Scientist: The target is a DUF4296 domain-containing protein from Flavobacterium.

Target sequence: MKKIVVLFIFTLLACSENPVKKPKNLLDEETMENILFDVAVLQAAQANSPQILQNNNINHKDYIYKKYKIDSVTFHENNKYYAGDVRKFKHLHKRILERLEKLQQAK

Starting nanobody, numbered sequentially: EVQLVESGGGLVQPGGSLTLSCAASGFTISDLPLAWYRQAPGKKRELVAYINEVGLTIYMKSVKGRFTISRDNAKNSVYLQMNSLRAEDTAVYYCAAIYPGGRDFYWGQGTLVTVSS

Colleague: All structures, and all verdicts on whether a swap helps binding, are computed rather than measured.

Scientist: The first trial makes Gly101→Ile and Arg103→Lys in the binder's CDR3. What do those positions touch?

Colleague: Gly101 grazes the target's Asn34, Phe37 and Arg99. Arg103 forms a salt bridge with target Glu33, hydrogen-bonds to Asn34 and the Glu30 backbone, and rests against Glu30 and Arg99. With the swaps, the modelled interaction gets much weaker, and no reliable pose emerges. Lysine keeps the charge but may not reproduce arginine's branching hydrogen bonds, though isoleucine could also be responsible.

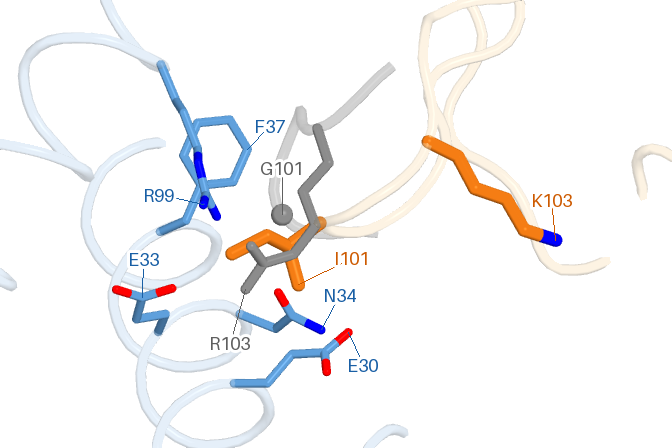
Arg103→Lys and Gly101→Ile overlaid on the earlier pose, with old side chains gray, new ones orange, and target residues including Glu30, Glu33 and Asn34 blue. These views use one predicted model apiece and draw its polar contacts as dashes; a bond that most other predictions lack is treated as absent in the text.

Scientist: What about Asp31→Asn in CDR1 with Leu56→Thr in CDR2?

Colleague: Asp31 has no stable contact, while Leu56 lies against target Leu42, Ala45 and Ile58. This pair scores above the start and becomes the working design. Asn31 also has no steady partner, and Thr56 keeps only Leu42, so the contacts don't explain the gain.

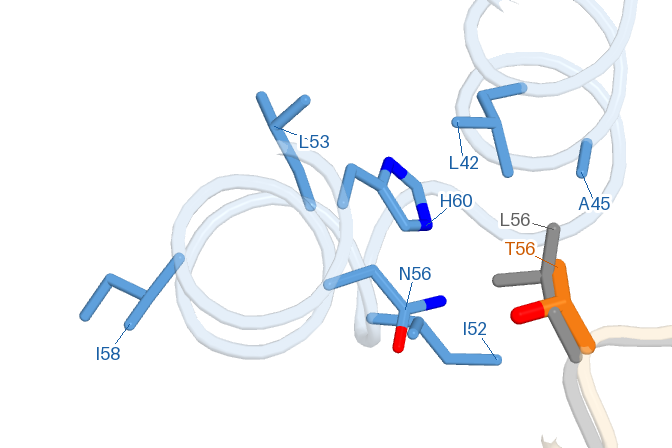
Leu56→Thr near target Leu42, Ala45, Ile58 and His60.

Scientist: And Glu53→Arg and Ile58→Leu in CDR2, with Phe105→Tyr in CDR3?

Colleague: Glu53 touches and hydrogen-bonds to target Tyr63 and forms a salt bridge with Lys67. Binder Ile58 meets target Ala44, Ala45 and Asn48, and Phe105 meets Lys102 and Leu103. The variant scores far below the working design, without a dependable pose. Putting a positive charge beside Lys67 is a plausible cause.

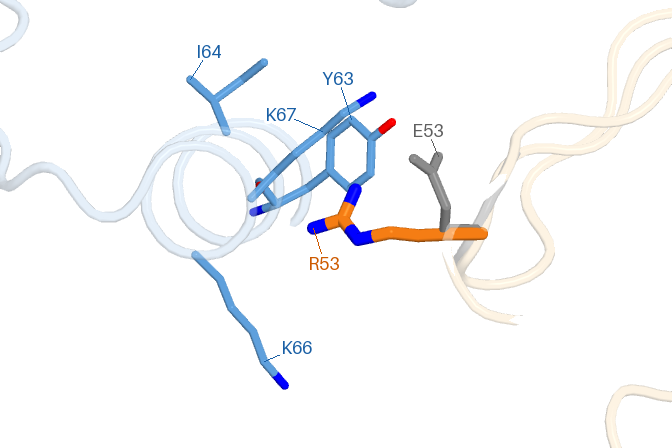
Glu53→Arg overlaid on the earlier pose, beside target Tyr63 and Lys67.

Scientist: How do Asn52→Met, Gly101→Trp and Arg103→Thr fare?

Colleague: Asn52, in CDR2, leans on target Tyr63, and Gly101 makes only glancing contacts. Arg103 now pairs with both target Glu30 and Glu33. The swaps are predicted to weaken binding greatly, leaving the binder's placement uncertain. Short, neutral threonine cannot replace those salt bridges, which may contribute.

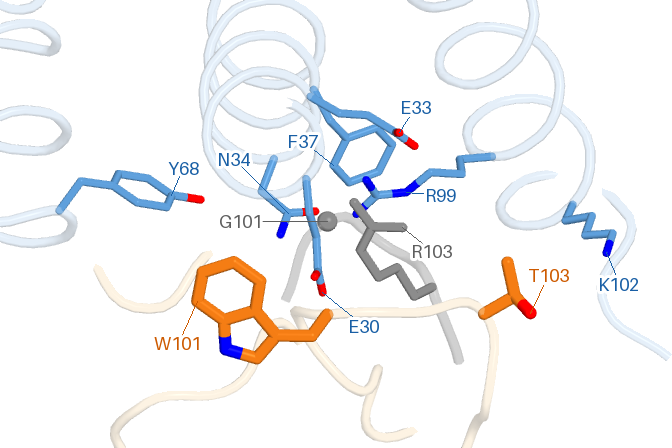
Arg103→Thr and Gly101→Trp among target Glu30, Glu33, Asn34 and Tyr68.

Scientist: What happens with Tyr50→Val and Tyr59→Gln in CDR2?

Colleague: Tyr50 covers target Val41, and Tyr59 hydrogen-bonds through its backbone to target Asn48. The modelled interaction becomes far weaker, with no trustworthy pose. A backbone bond need not depend on the side chain, so losing the ring over Val41 seems the likelier cause.

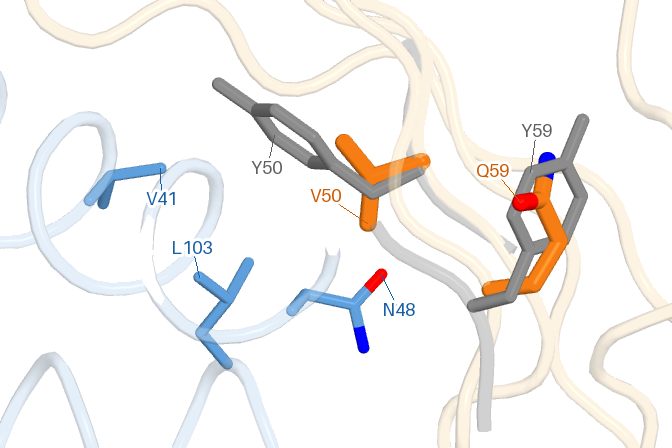
Tyr50→Val and Tyr59→Gln overlaid on the earlier pose, with target Val41, Asn48 and Leu103.

Scientist: And Gly101→Glu with Arg103→Lys?

Colleague: Gly101 sits lightly by target Asn34 and Arg99, while Arg103 holds the two target glutamates. This scores far below the working design. Glu101 gains hydrogen bonds to Asn34 and Arg99 but brings its negative charge near Glu30. Lys103 loses both salt bridges and approaches the target's positive Arg95. Binder Tyr50 also takes over Phe105's contact with target Leu103. Trading attraction for repulsion probably outweighs the new bonds.

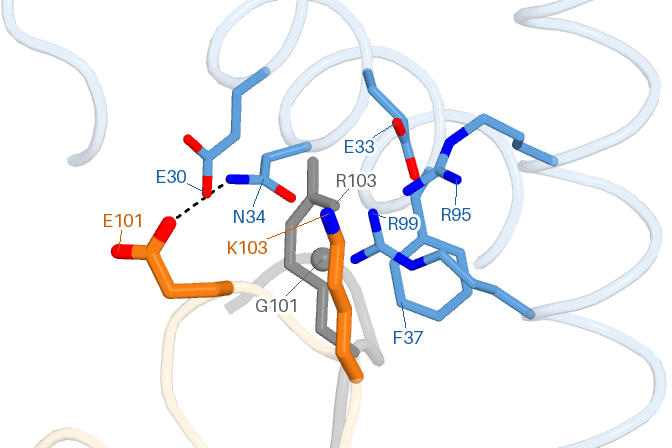
Arg103→Lys and Gly101→Glu near target Glu30, Asn34, Arg95 and Arg99.

Scientist: What about Gly101→Val and Arg103→Asn?

Colleague: These replace the same lightly touching glycine and glutamate-bound arginine. Predicted binding weakens sharply, and no clear pose remains. Asparagine has neither arginine's reach nor its charge, although its effect can't be separated from valine's.

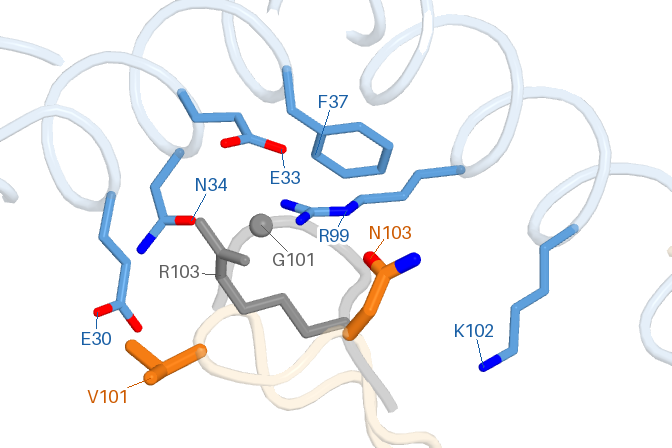
Arg103→Asn and Gly101→Val overlaid on the earlier pose, by target Glu30, Glu33 and Asn34.

Scientist: What comes of Asn52→Lys with Gly102→Ile?

Colleague: Asn52 contacts target Tyr63, and Gly102, in CDR3, brushes target Phe37, Arg99 and Lys102. The pair scores far below the working design and cannot be placed reliably. The loop may need glycine's small size or flexibility at 102, or lysine may fit poorly at 52.

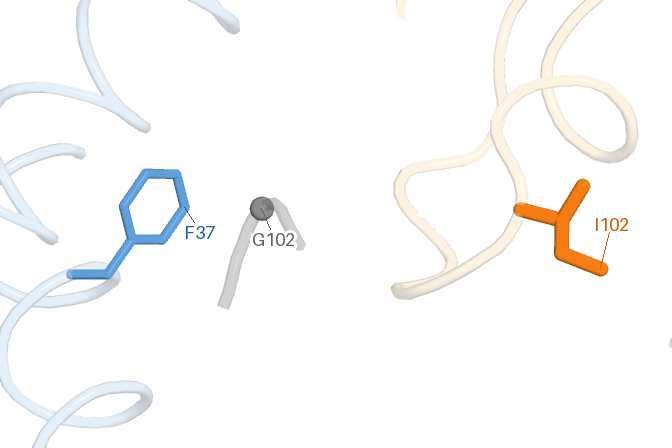
Gly102→Ile overlaid on the earlier pose, next to target Phe37.

Scientist: And Val54→Ile in CDR2 with Phe105→Tyr?

Colleague: Val54 rests on target Tyr63, and Phe105 on target Lys102 and Leu103. The modelled interaction gets stronger, and both swaps are carried forward. Ile54 keeps Tyr63. Tyr105 touches Lys102 and Ala106 and hydrogen-bonds to the backbone of Leu103, a residue binder Tyr50 now touches too. The added bulk or the hydroxyl could be helping. Evidently Tyr105 can be tolerated, which points toward its companion swaps in the third trial.

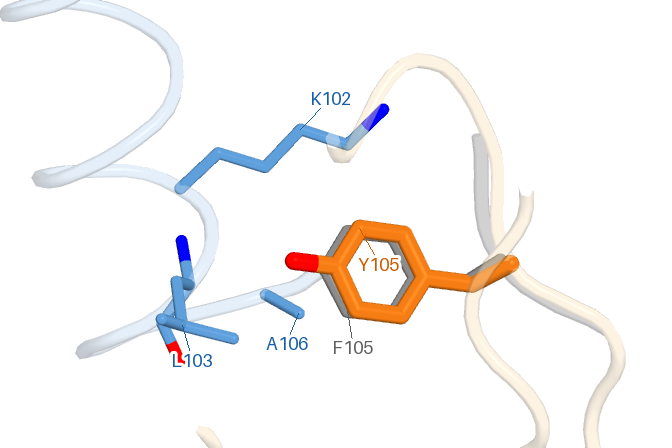
Phe105→Tyr beside target Lys102, Leu103 and Ala106.

Scientist: How about Glu53→Trp, Thr56→His and Gly102→Val?

Colleague: Glu53 engages target Tyr63 and Lys67. Thr56 touches target Leu42 and now hydrogen-bonds to His60, while Gly102 skims target Phe37. The trio is predicted to weaken binding severely, with no credible pose. All three residues grow and the acid disappears, so crowding and a lost salt bridge are both candidates.

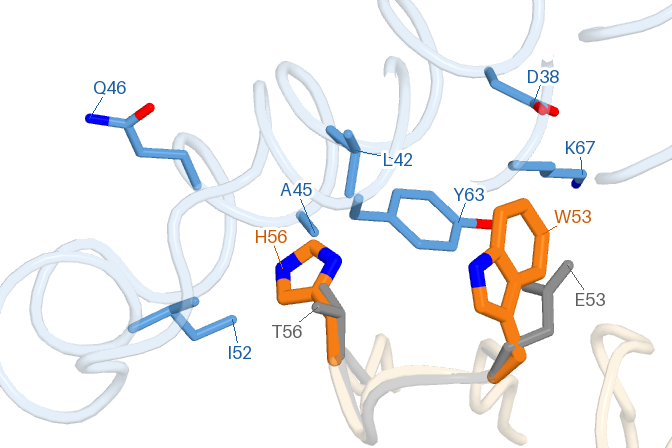
Glu53→Trp and Thr56→His overlaid on the earlier pose, near target Leu42, Tyr63 and Lys67.

Scientist: What do Thr56→Val and Gly101→Ser do?

Colleague: Thr56 has those Leu42 and His60 contacts, and Gly101's backbone now bonds to target Arg99. The result scores below the working design. Ser101 keeps the backbone bond, while Val56 touches target Leu42, Leu53 and Ile58 but loses His60. Binder Arg103 also loses its packing and backbone bond with target Glu30. Valine resembles threonine in shape, so the hydroxyl may matter more here than extra nonpolar contact.

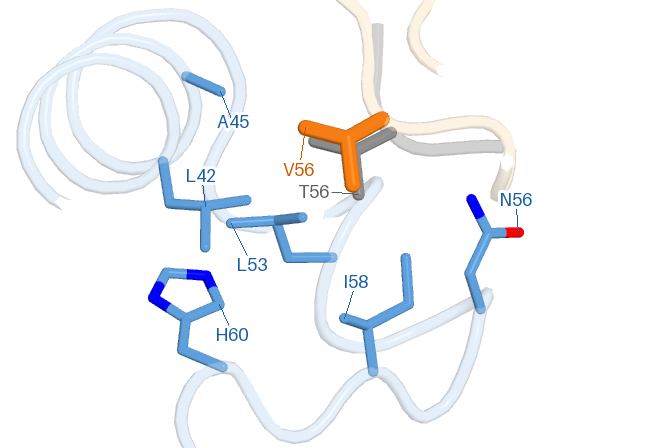
Thr56→Val among target Leu42, Leu53, Ile58 and His60.

Scientist: And Glu53→Asp with Arg103→Tyr?

Colleague: Both old residues form salt bridges, Glu53 to target Lys67 and Arg103 to target Glu30 and Glu33. The modelled interaction gets much weaker. Asp53 still holds target Tyr63, and Tyr103 hydrogen-bonds to Glu33 and lies against Arg99, but those bridges are gone. Hydrogen bonds alone seem a poor substitute.

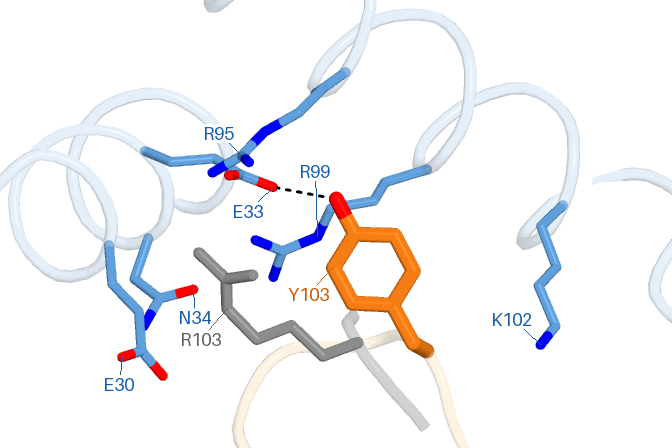
Arg103→Tyr near target Glu30, Glu33 and Arg99.

Scientist: What about Ile54→Thr and Arg103→Ser?

Colleague: Ile54 sits against target Tyr63, and Arg103 reaches target Glu30, Glu33 and Asn34. This variant falls far below the working design, with its pose unresolved. Serine probably cannot span that acidic patch, and threonine offers Tyr63 less nonpolar surface.

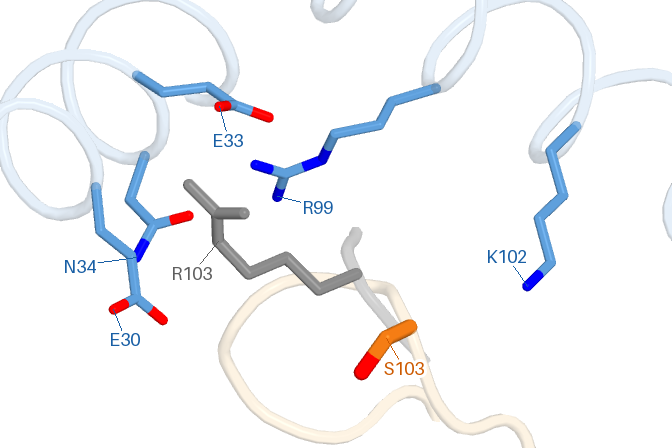
Arg103→Ser beside target Glu30, Glu33 and Asn34.

Scientist: What happens with Gly55→Arg in CDR2, plus Pro100→Asn and Gly101→Tyr in CDR3?

Colleague: Gly55 has no lasting contact, Pro100 grazes target Asn34, and Gly101 has its backbone bond to target Arg99. Together the swaps are predicted to strengthen binding, and all three join the working design. Tyr101 keeps that bond and settles against target Asn34, Lys67 and Tyr68. Binder Arg103 gives up its packing and backbone bond with Glu30 but retains the salt bridges. Arg55 and Asn100 make no steady contacts, so the ring is the likeliest contributor, though it isn't tested alone. The earlier large losses involving position 101 all replaced Arg103 too.

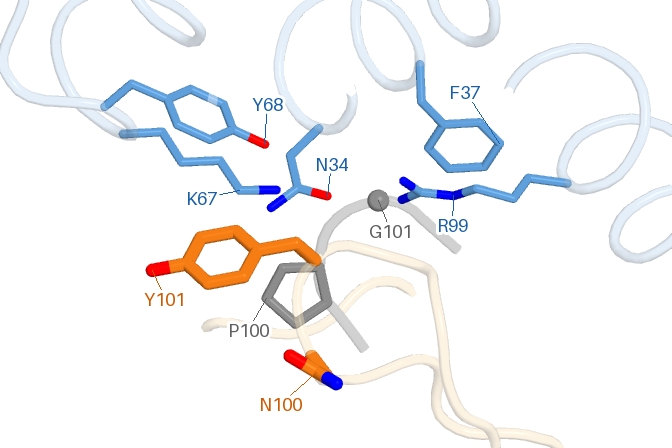
Gly101→Tyr and Pro100→Asn near target Asn34, Lys67, Tyr68 and Arg99.

Scientist: And Tyr50→Arg, Asn52→Asp and Ile54→Leu?

Colleague: Tyr50 lies on target Val41 and Leu103, Asn52 just reaches target Leu42 and Tyr63, and Ile54 rests on Tyr63. Modelled binding becomes far weaker, and no convincing pose appears. Replacing a ring with a charge against two hydrophobic residues is a likely cost, though the other swaps may add to it.

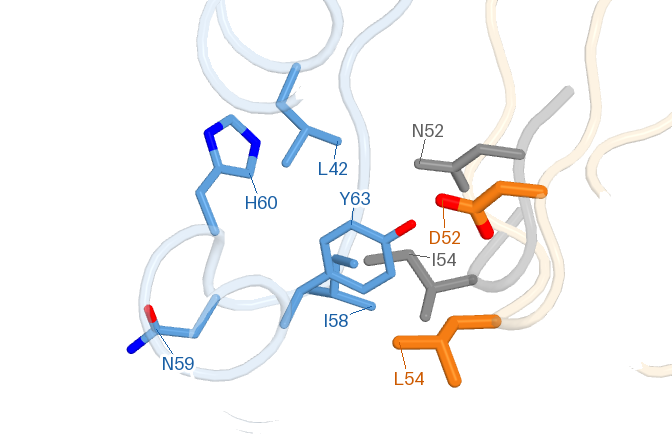
Ile54→Leu and Asn52→Asp by target Leu42, His60 and Tyr63.

Scientist: How do Glu53→Asp, Tyr59→Trp and Tyr101→Thr fare?

Colleague: Glu53 pairs with target Lys67, Tyr59's backbone bonds to target Asn48, and Tyr101 touches target Asn34, Lys67 and Tyr68. The set scores below the working design. Trp59 adds contacts with target Ser49 and Ile52, but Asp53 again lacks the salt bridge, and Thr101 trades Lys67 and Tyr68 for Phe37. Binder Thr56 and Ile58 also lose target His60 and Ala44, respectively. The shorter side chains at 53 and 101 probably lack the necessary reach.

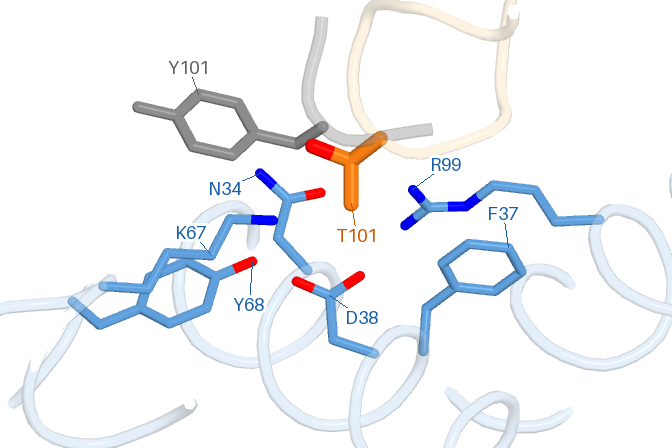
Tyr101→Thr among target Asn34, Phe37, Lys67 and Tyr68.

Scientist: Which design is best overall?

Colleague: The one carrying Asp31→Asn, Val54→Ile, Gly55→Arg, Leu56→Thr, Pro100→Asn, Gly101→Tyr and Phe105→Tyr. It scores far above the start, with a confidently predicted interface.

Final sequence: EVQLVESGGGLVQPGGSLTLSCAASGFTISNLPLAWYRQAPGKKRELVAYINEIRTTIYMKSVKGRFTISRDNAKNSVYLQMNSLRAEDTAVYYCAAIYNYGRDYYWGQGTLVTVSS

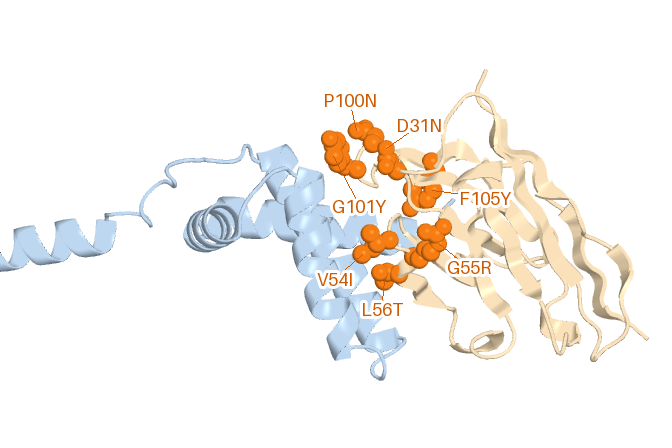
The whole final complex, with the target pale blue, the binder pale orange, and side chains that differ from the start as orange spheres.

Scientist: So what does this target want from a binder?

Colleague: The predictions favor long, complementary charges: binder Arg103 against target Glu30 and Glu33, and binder Glu53 against target Lys67 and Tyr63. They also favor aromatic rings, with Tyr50 on target Val41 and Leu103, Tyr101 on Asn34, Lys67 and Tyr68, and Tyr105 on Lys102. Nonpolar Ile54 suits target Tyr63, binder Ile58 suits target Ala44 and Ala45, and small, polar Thr56 suits target His60. The binder's framework adds Tyr37, Leu47 and Trp107 along target Leu103 to Ala106, and Lys64 at target Asn48, though none of these is varied.

The predictions argue against replacing Arg103 or Tyr50, shortening or reversing the acid at 53, enlarging Gly102, or placing an acid at 101 beside target Glu30. Variants that change binder Asn52 also fare badly. Because every trial combines swaps, each single-position preference remains an inference.